# Side-chain changes in an antibody against YgiN

The target is the bacterial quinol monooxygenase YgiN.

Target sequence: MKSFLFTLAAAFLLMTTAPAAEAPYRHVVLFKFKDSASPEQVQDIEKAFGELATKIDTVKGYEWGINVSPEGLNDGFTHCFFVTFADKAGLEVYLPHAAHQEFVKQLKPLLDKVCVVDYVAK

Starting antibody Fv, with heavy (HC) and light (LC) chains each numbered sequentially: VH: QVQLVQSGAEVKKPGASVKVSCKAFGYNFIQYNIHWVRQAPGQGLEWVGWIDPLIGLTRYAQKFQGRVTMTRDTSISTAYMELSRLRSDDTAVYYCARAPDPSSDLAFDYWGQGTMVTVSS VL: DIQMTQSPSSVSASVGDRVTIACQASQSGDYVYNWYQQRPGKAPQLLIYKATNLHSGVPSRFSGSGSGTDFTLTINSLQPEDFATYYCQQSNDNSSTFGGGTKLEIK

Computed backbone of the complex, before any changes:
Amino acid sequence: MKSFLFTLAAAFLLMTTAPAAEAPYRHVVLFKFKDSASPEQVQDIEKAFGELATKIDTVKGYEWGINVSPEGLNDGFTHCFFVTFADKAGLEVYLPHAAHQEFVKQLKPLLDKVCVVDYVAK
Amino acid sequence: QVQLVQSGAEVKKPGASVKVSCKAFGYNFIQYNIHWVRQAPGQGLEWVGWIDPLIGLTRYAQKFQGRVTMTRDTSISTAYMELSRLRSDDTAVYYCARAPDPSSDLAFDYWGQGTMVTVSS
Amino acid sequence: DIQMTQSPSSVSASVGDRVTIACQASQSGDYVYNWYQQRPGKAPQLLIYKATNLHSGVPSRFSGSGSGTDFTLTINSLQPEDFATYYCQQSNDNSSTFGGGTKLEIK
């Protein structure tokens, strides 16, 4: 009887749903670089962004790519960087982080324009 | 030609708030930080803080923590400084200034004309 | 609190004189040191950045020197238009501090 109740209680605990995880917070960044930015300078930014994502613990996912959209609706943006946090608090750690500040200093001289889309995954 | 143009003089009572604007012309607003510096009548320069218009990041001098908020609207190339719970010793000219190097906030090459804020009963 | 000691607080000099203004930081580090001129009723103007570099349009009679925690601004052959208040500044990416100022008066 005690063994069965313990087994049923353990099975019941394993069968209880864990609290739903917060939906991921997505930080999507589009860049257009100045015409004066060399291919080498742009490659340095690509590399630095990837390194940045590994230096900040709240980054849970990272990918990037060159905009190859065929529809002609890209407004001159060439690069998309897709950063994932567990929640908005992750972004709030990321933005003031020393590694992010160093990246922004490297980025700013080369940047023509930026578009940022932040959303909670649905 | 680089220019920073500030909002007009303000007269406030103690306990009120003031919001000063700084509109940037002649350069890419998101590339350069905007600093705020104040000067009480007959006194020296006092740094208040900065905002990075690209990411909205701010830094405030410890003296102003909890009373100052710096914001920006990139669509109109304008930075704002709001100082709350005003007291008479907040009476000063408030300047905005730009860093000369997009990669660092080391010096201030262009300054706004200043905004006089008077706090009196 | 303030860690920039600027001296003298005022100086009286004649046209053609050489004037030196000193500034001492309480702490060294990854800081940059700059100098500003402020004429009465005007916003400050950058004179010297990174201790020794003249800002564009600044006359060569102005010079900056120093290292570590001790910095100077020198005005050679003082001109009537140099009557102003001068400020040193210690700066990094997170903060900035001004010296107390030096009022330069023409005798």

All structures and outcomes here are computed predictions, and none is an experimental measurement.

## Step 1: HC L54R/I55V

The HC L54R/I55V variant is predicted to engage the target less strongly than the starting design, our first reference. In CDR-H2, HC L54 originally rests against target K108, L111 and V114, and HC I55 against target H100 and V104.

The variant docks differently. Arginine only grazes target L95, while valine keeps isoleucine's partners and adds target L95 and a backbone hydrogen bond to Q101. Putting a positive charge beside a target lysine may be the problem, but the two mutations cannot be judged separately. Neither is kept.

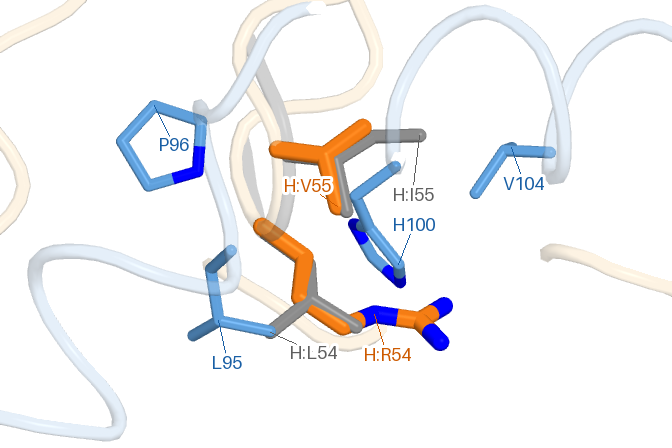
HC L54R/I55V near target L95, P96, H100 and V104, with the old binder laid onto the new pose, old side chains gray, new ones orange and target residues blue. Only one of the repeated predictions is pictured each time, with dashes for its possible hydrogen bonds; only those that persist from model to model count as bonds in the text.

## Step 2: HC Q31D

With HC Q31D, predicted affinity is lower than the reference's. This CDR-H1 glutamine hydrogen-bonds to the backbone of target K108 and L111. Aspartate instead forms a salt bridge with target K34, and HC P102 loses contact with target P109. A carboxylate cannot donate hydrogen bonds as an amide can, and the new charge pair apparently fails to cover the losses. The reference stands.

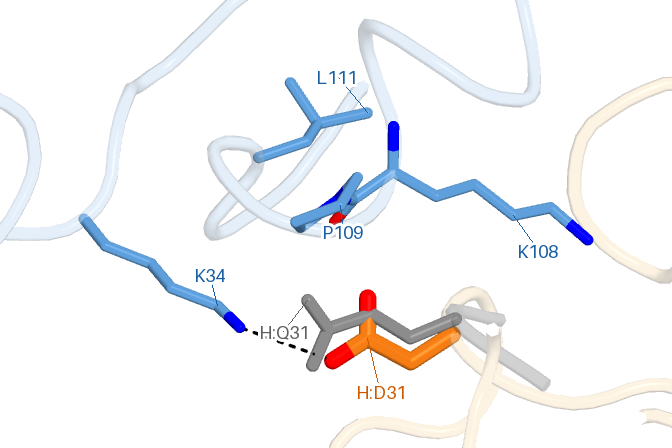
HC Q31D with target K34, K108, P109 and L111.

## Step 3: HC Q31L/F108W

The prediction for HC Q31L/F108W is enhanced binding. HC L31 packs against target K108 and L111, replacing glutamine's hydrogen bonds, while HC L54 loses its contacts with target L111 and V114. HC position 108, in CDR-H3, has no lasting target contact before or after.

Leucine plausibly suits a patch formed by another leucine and a lysine's hydrocarbon stem, although the tryptophan could contribute indirectly. Both mutations enter the new reference.

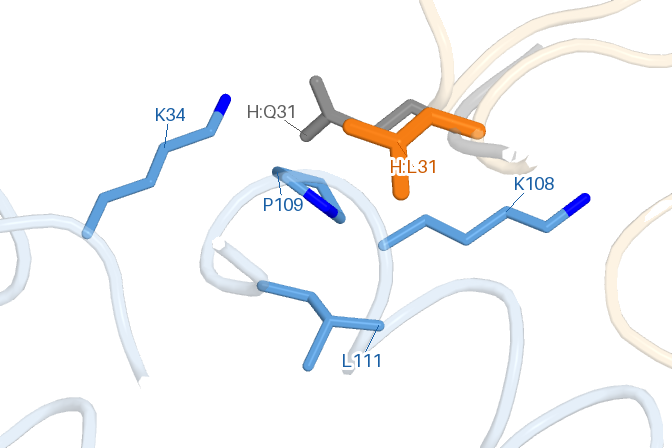
HC Q31L with target K34, K108, P109 and L111.

## Step 4: HC I55M

HC I55M falls far short of the reference in predicted binding and is dropped. Isoleucine lies against target H100 and V104, whereas methionine touches target L95 and H100. Both side chains are hydrophobic, so shape probably matters: branched isoleucine may fit this helical surface better than a longer, more flexible chain.

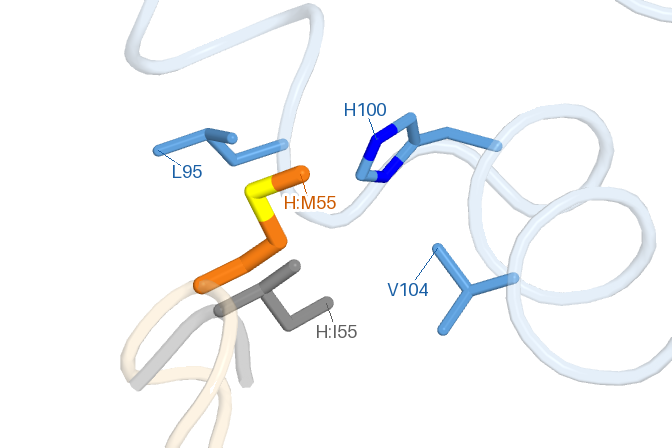
HC I55M with target L95, H100 and V104.

## Step 5: HC D52T

For this binder, HC D52T is expected to hinder binding severely. The CDR-H2 aspartate forms a salt bridge with target K108, but neutral threonine makes no stable contact. Depriving that lysine of its countercharge is the likely cost, and aspartate stays.

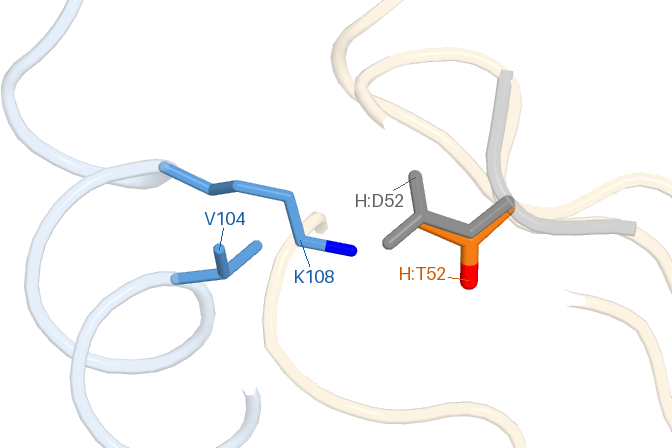
HC D52T with target V104 and K108.

## Step 6: HC D52L

Introduce HC D52L and modelled binding declines. Leucine replaces the salt bridge with packing against target K108. That lysine also loses its hydrogen bond with HC N33 and its contact with HC L54, while gaining a backbone hydrogen bond with HC P102. Nonpolar contact seems an incomplete substitute for charge pairing, and the reference is unchanged.

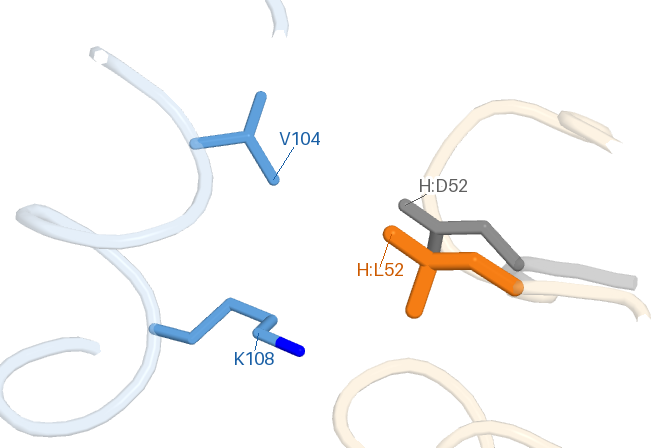
HC D52L with target V104 and K108.

## Step 7: HC P100L

The HC P100L variant is predicted to engage the target more strongly than the reference, and replaces it. Neither residue holds a target contact at this CDR-H3 position, so contacts do not explain the gain. Proline restricts the backbone, and removing it might let the loop settle more favorably.

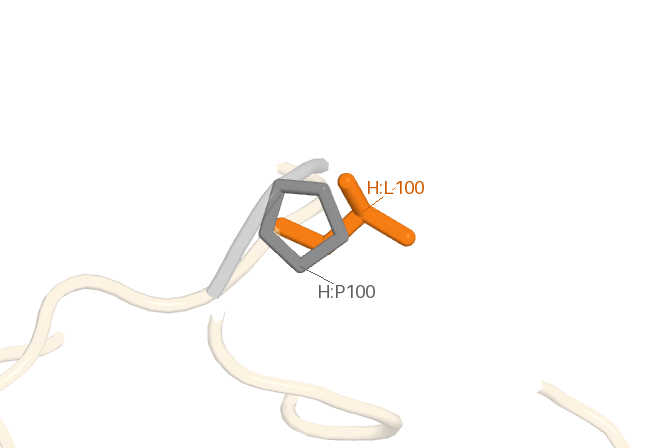
HC P100L, with no target residue near enough to draw.

## Step 8: HC S103T

With HC S103T, computed affinity is similar to the reference's. Serine and threonine both sit against target P109 from this CDR-H3 position. The extra methyl group appears to be tolerated without adding anything useful, so serine remains.

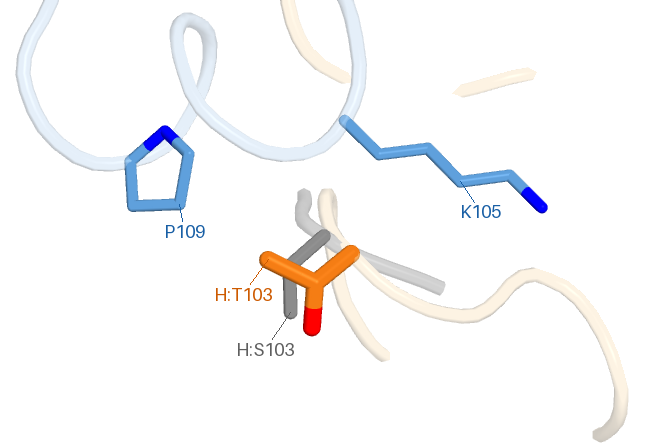
HC S103T with target K105 and P109.

## Step 9: HC Y32N/D52E

The prediction for HC Y32N/D52E is reduced binding. HC position 32, in CDR-H1, only brushes target K108 with either side chain. HC E52 preserves the salt bridge to that lysine, and HC L31 gains a backbone hydrogen bond to it.

The contacts thus show no obvious loss. Glutamate's extra length may strain the arrangement, or tyrosine may have supported its loop. Neither mutation is carried forward.

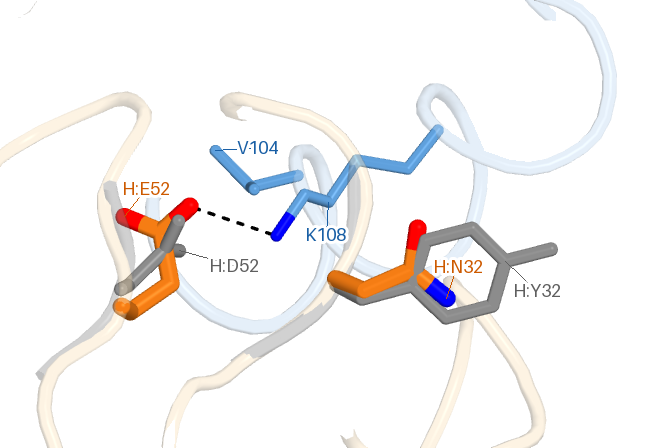
HC Y32N/D52E with target V104 and K108.

## Step 10: HC L57V

HC L57V outperforms the reference in predicted binding and is kept. In CDR-H2, leucine touches target P96 and Q101, while valine touches only P96. Losing a contact does not itself explain an improvement, but the shorter side chain may fit more comfortably and give up less freedom on binding.

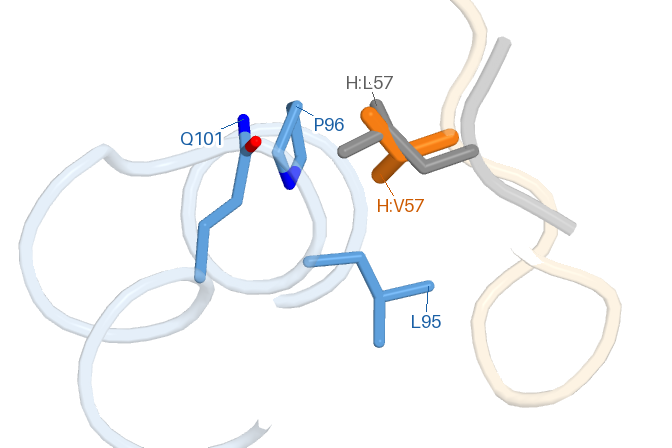
HC L57V with target L95, P96 and Q101.

## Step 11: HC L54S/I55S

HC L54S/I55S is expected to hinder binding greatly. In the reference, HC L54 leans on target K108 and HC I55 on target H100 and V104. The variant cannot be placed reliably, so its contacts are unknown. Two small polar serines presumably remove too much hydrophobic surface from CDR-H2, and the pair is discarded.

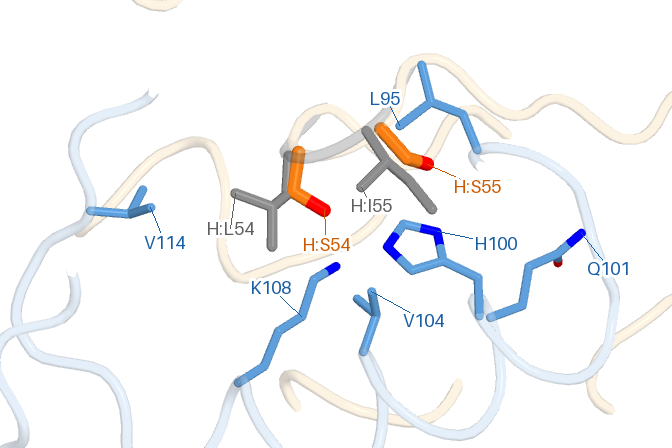
HC L54S/I55S laid onto the earlier design's pose, with target L95, H100, Q101, V104, K108 and V114.

## Step 12: HC V57T

Introducing HC V57T brings a decline in predicted binding. Threonine still meets target P96 and has nearly valine's shape, but exchanges a methyl group for a hydroxyl. This close comparison suggests that the proline ring prefers a nonpolar neighbor. Valine stays.

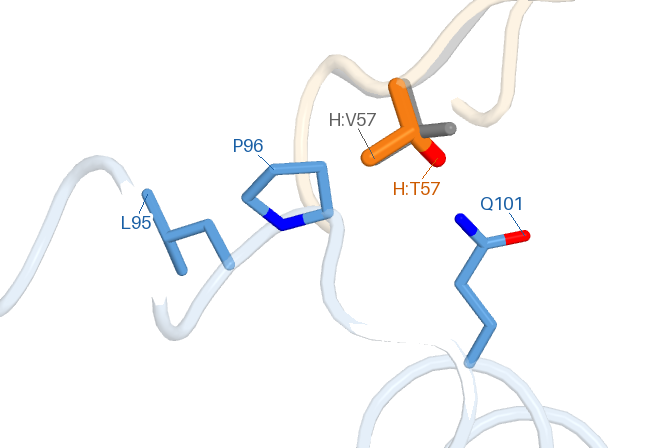
HC V57T with target L95, P96 and Q101.

## Step 13: HC S103Y

The HC S103Y variant is modelled as engaging the target less strongly than the reference, and is set aside. Tyrosine retains the contact with target P109, leaving no clear cause. Since threonine is tolerated here, the aromatic ring may simply be too bulky.

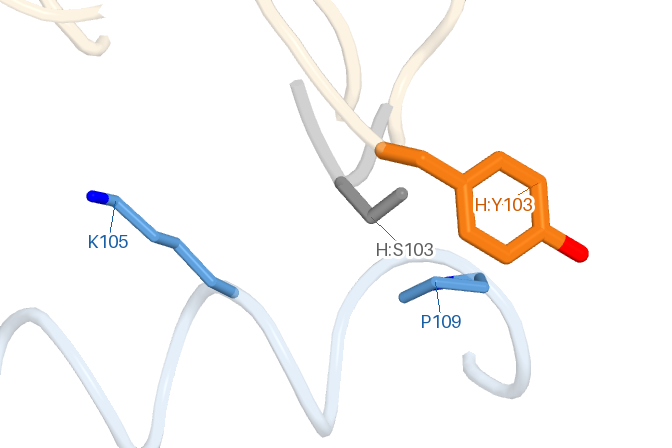
HC S103Y with target K105 and P109.

## Step 14: HC N28H/V57W

With HC N28H/V57W, predicted affinity is far lower than the reference's. Beforehand, HC N28 in CDR-H1 hydrogen-bonds to the backbone of target D112, and HC V57 rests on target P96. No trustworthy pose emerges for the variant. Tryptophan may crowd a site suited to valine, histidine may disrupt the hydrogen bond, or both. Neither is kept.

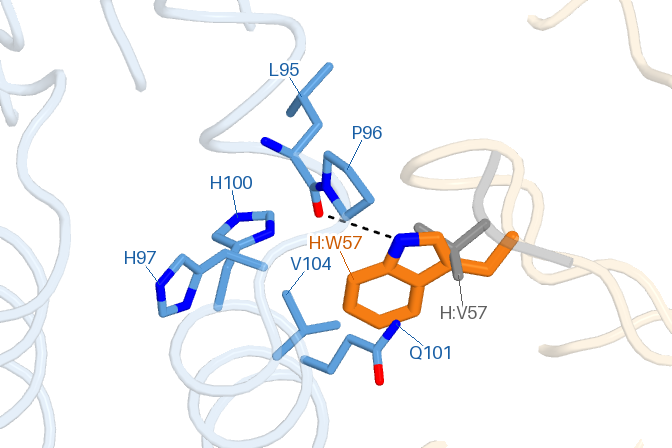
HC V57W with target L95, P96, H97, H100, Q101 and V104.

## Step 15: HC L31I/A107S

The prediction for HC L31I/A107S is essentially unchanged binding. Isoleucine covers target K108 and L111 as leucine does, suggesting that this patch accepts either isomer. HC position 107, in CDR-H3, makes no persistent target contact as alanine or serine. The reference stands.

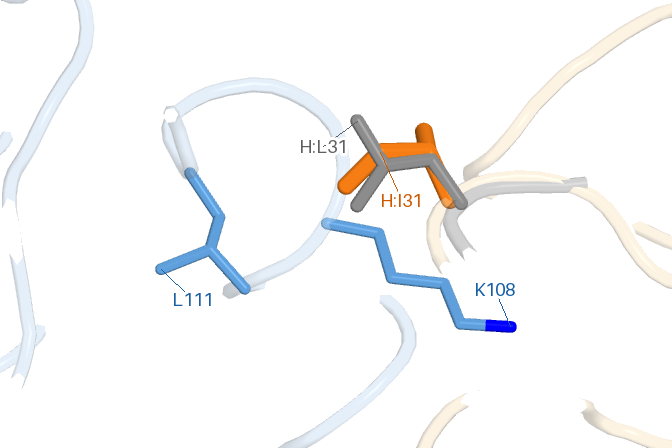
HC L31I with target K108 and L111.

## Step 16: HC G56N/LC S95P

HC G56N/LC S95P roughly matches the reference in computed binding. These positions, in CDR-H2 and CDR-L3 respectively, lack stable target contacts before and after. Removing glycine or adding proline can reshape a loop, but together they show no clear net effect and are not adopted.

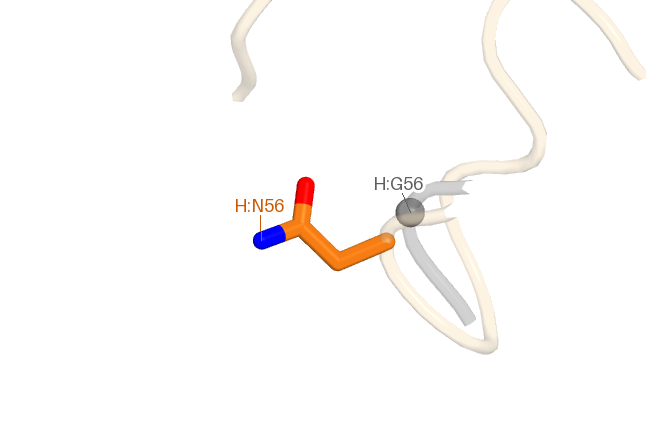
HC G56N, with no target residue near enough to draw.

## The final design: HC Q31L/L57V/P100L/F108W

The best design overall is the reference established in step 10. It is predicted to bind far better than the start, and its interface is modelled with confidence.

Final sequence: VH: QVQLVQSGAEVKKPGASVKVSCKAFGYNFILYNIHWVRQAPGQGLEWVGWIDPLIGVTRYAQKFQGRVTMTRDTSISTAYMELSRLRSDDTAVYYCARALDPSSDLAWDYWGQGTMVTVSS VL: DIQMTQSPSSVSASVGDRVTIACQASQSGDYVYNWYQQRPGKAPQLLIYKATNLHSGVPSRFSGSGSGTDFTLTINSLQPEDFATYYCQQSNDNSSTFGGGTKLEIK

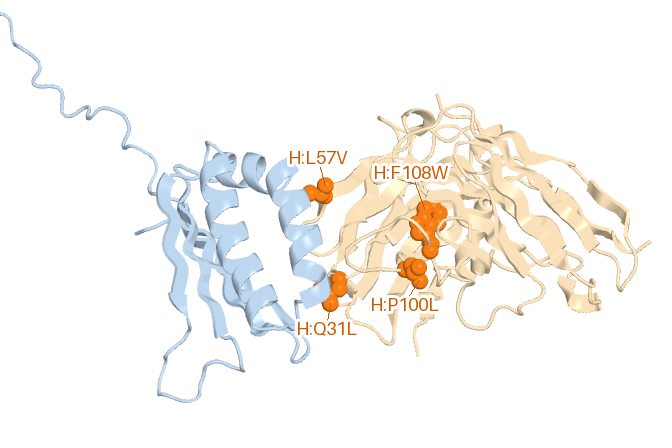
The whole final complex, with the target pale blue, the binder pale orange and side chains that differ from the start as orange spheres.

## What this target wants from a binder

The predictions favor an interface built around target K108. HC D52 supplies the countercharge, HC N33 a hydrogen bond, and HC L31, L54 and P102 nonpolar packing.

Around that center, they favor aliphatic side chains of particular shapes: leucine or isoleucine at HC 31 against target K108 and L111, isoleucine at HC 55 against target H100 and V104, and valine at HC 57 against target P96. A small serine or threonine suits HC 103, beside target P109.

HC N28 bonds to the backbone of target D112, and LC D93 pairs with target K105 despite the nearby negative charge of target E102, though neither binder position is tested alone. HC L100 is favored without direct contact, while HC W108 is supported only together with HC L31.

The predictions argue against neutral replacements for HC D52, aspartate at HC 31, methionine at HC 55, threonine at HC 57 and tyrosine at HC 103. Paired mutations also suggest, less certainly, avoiding glutamate at HC 52, polar or charged residues at HC 54 and 55, and tryptophan at HC 57.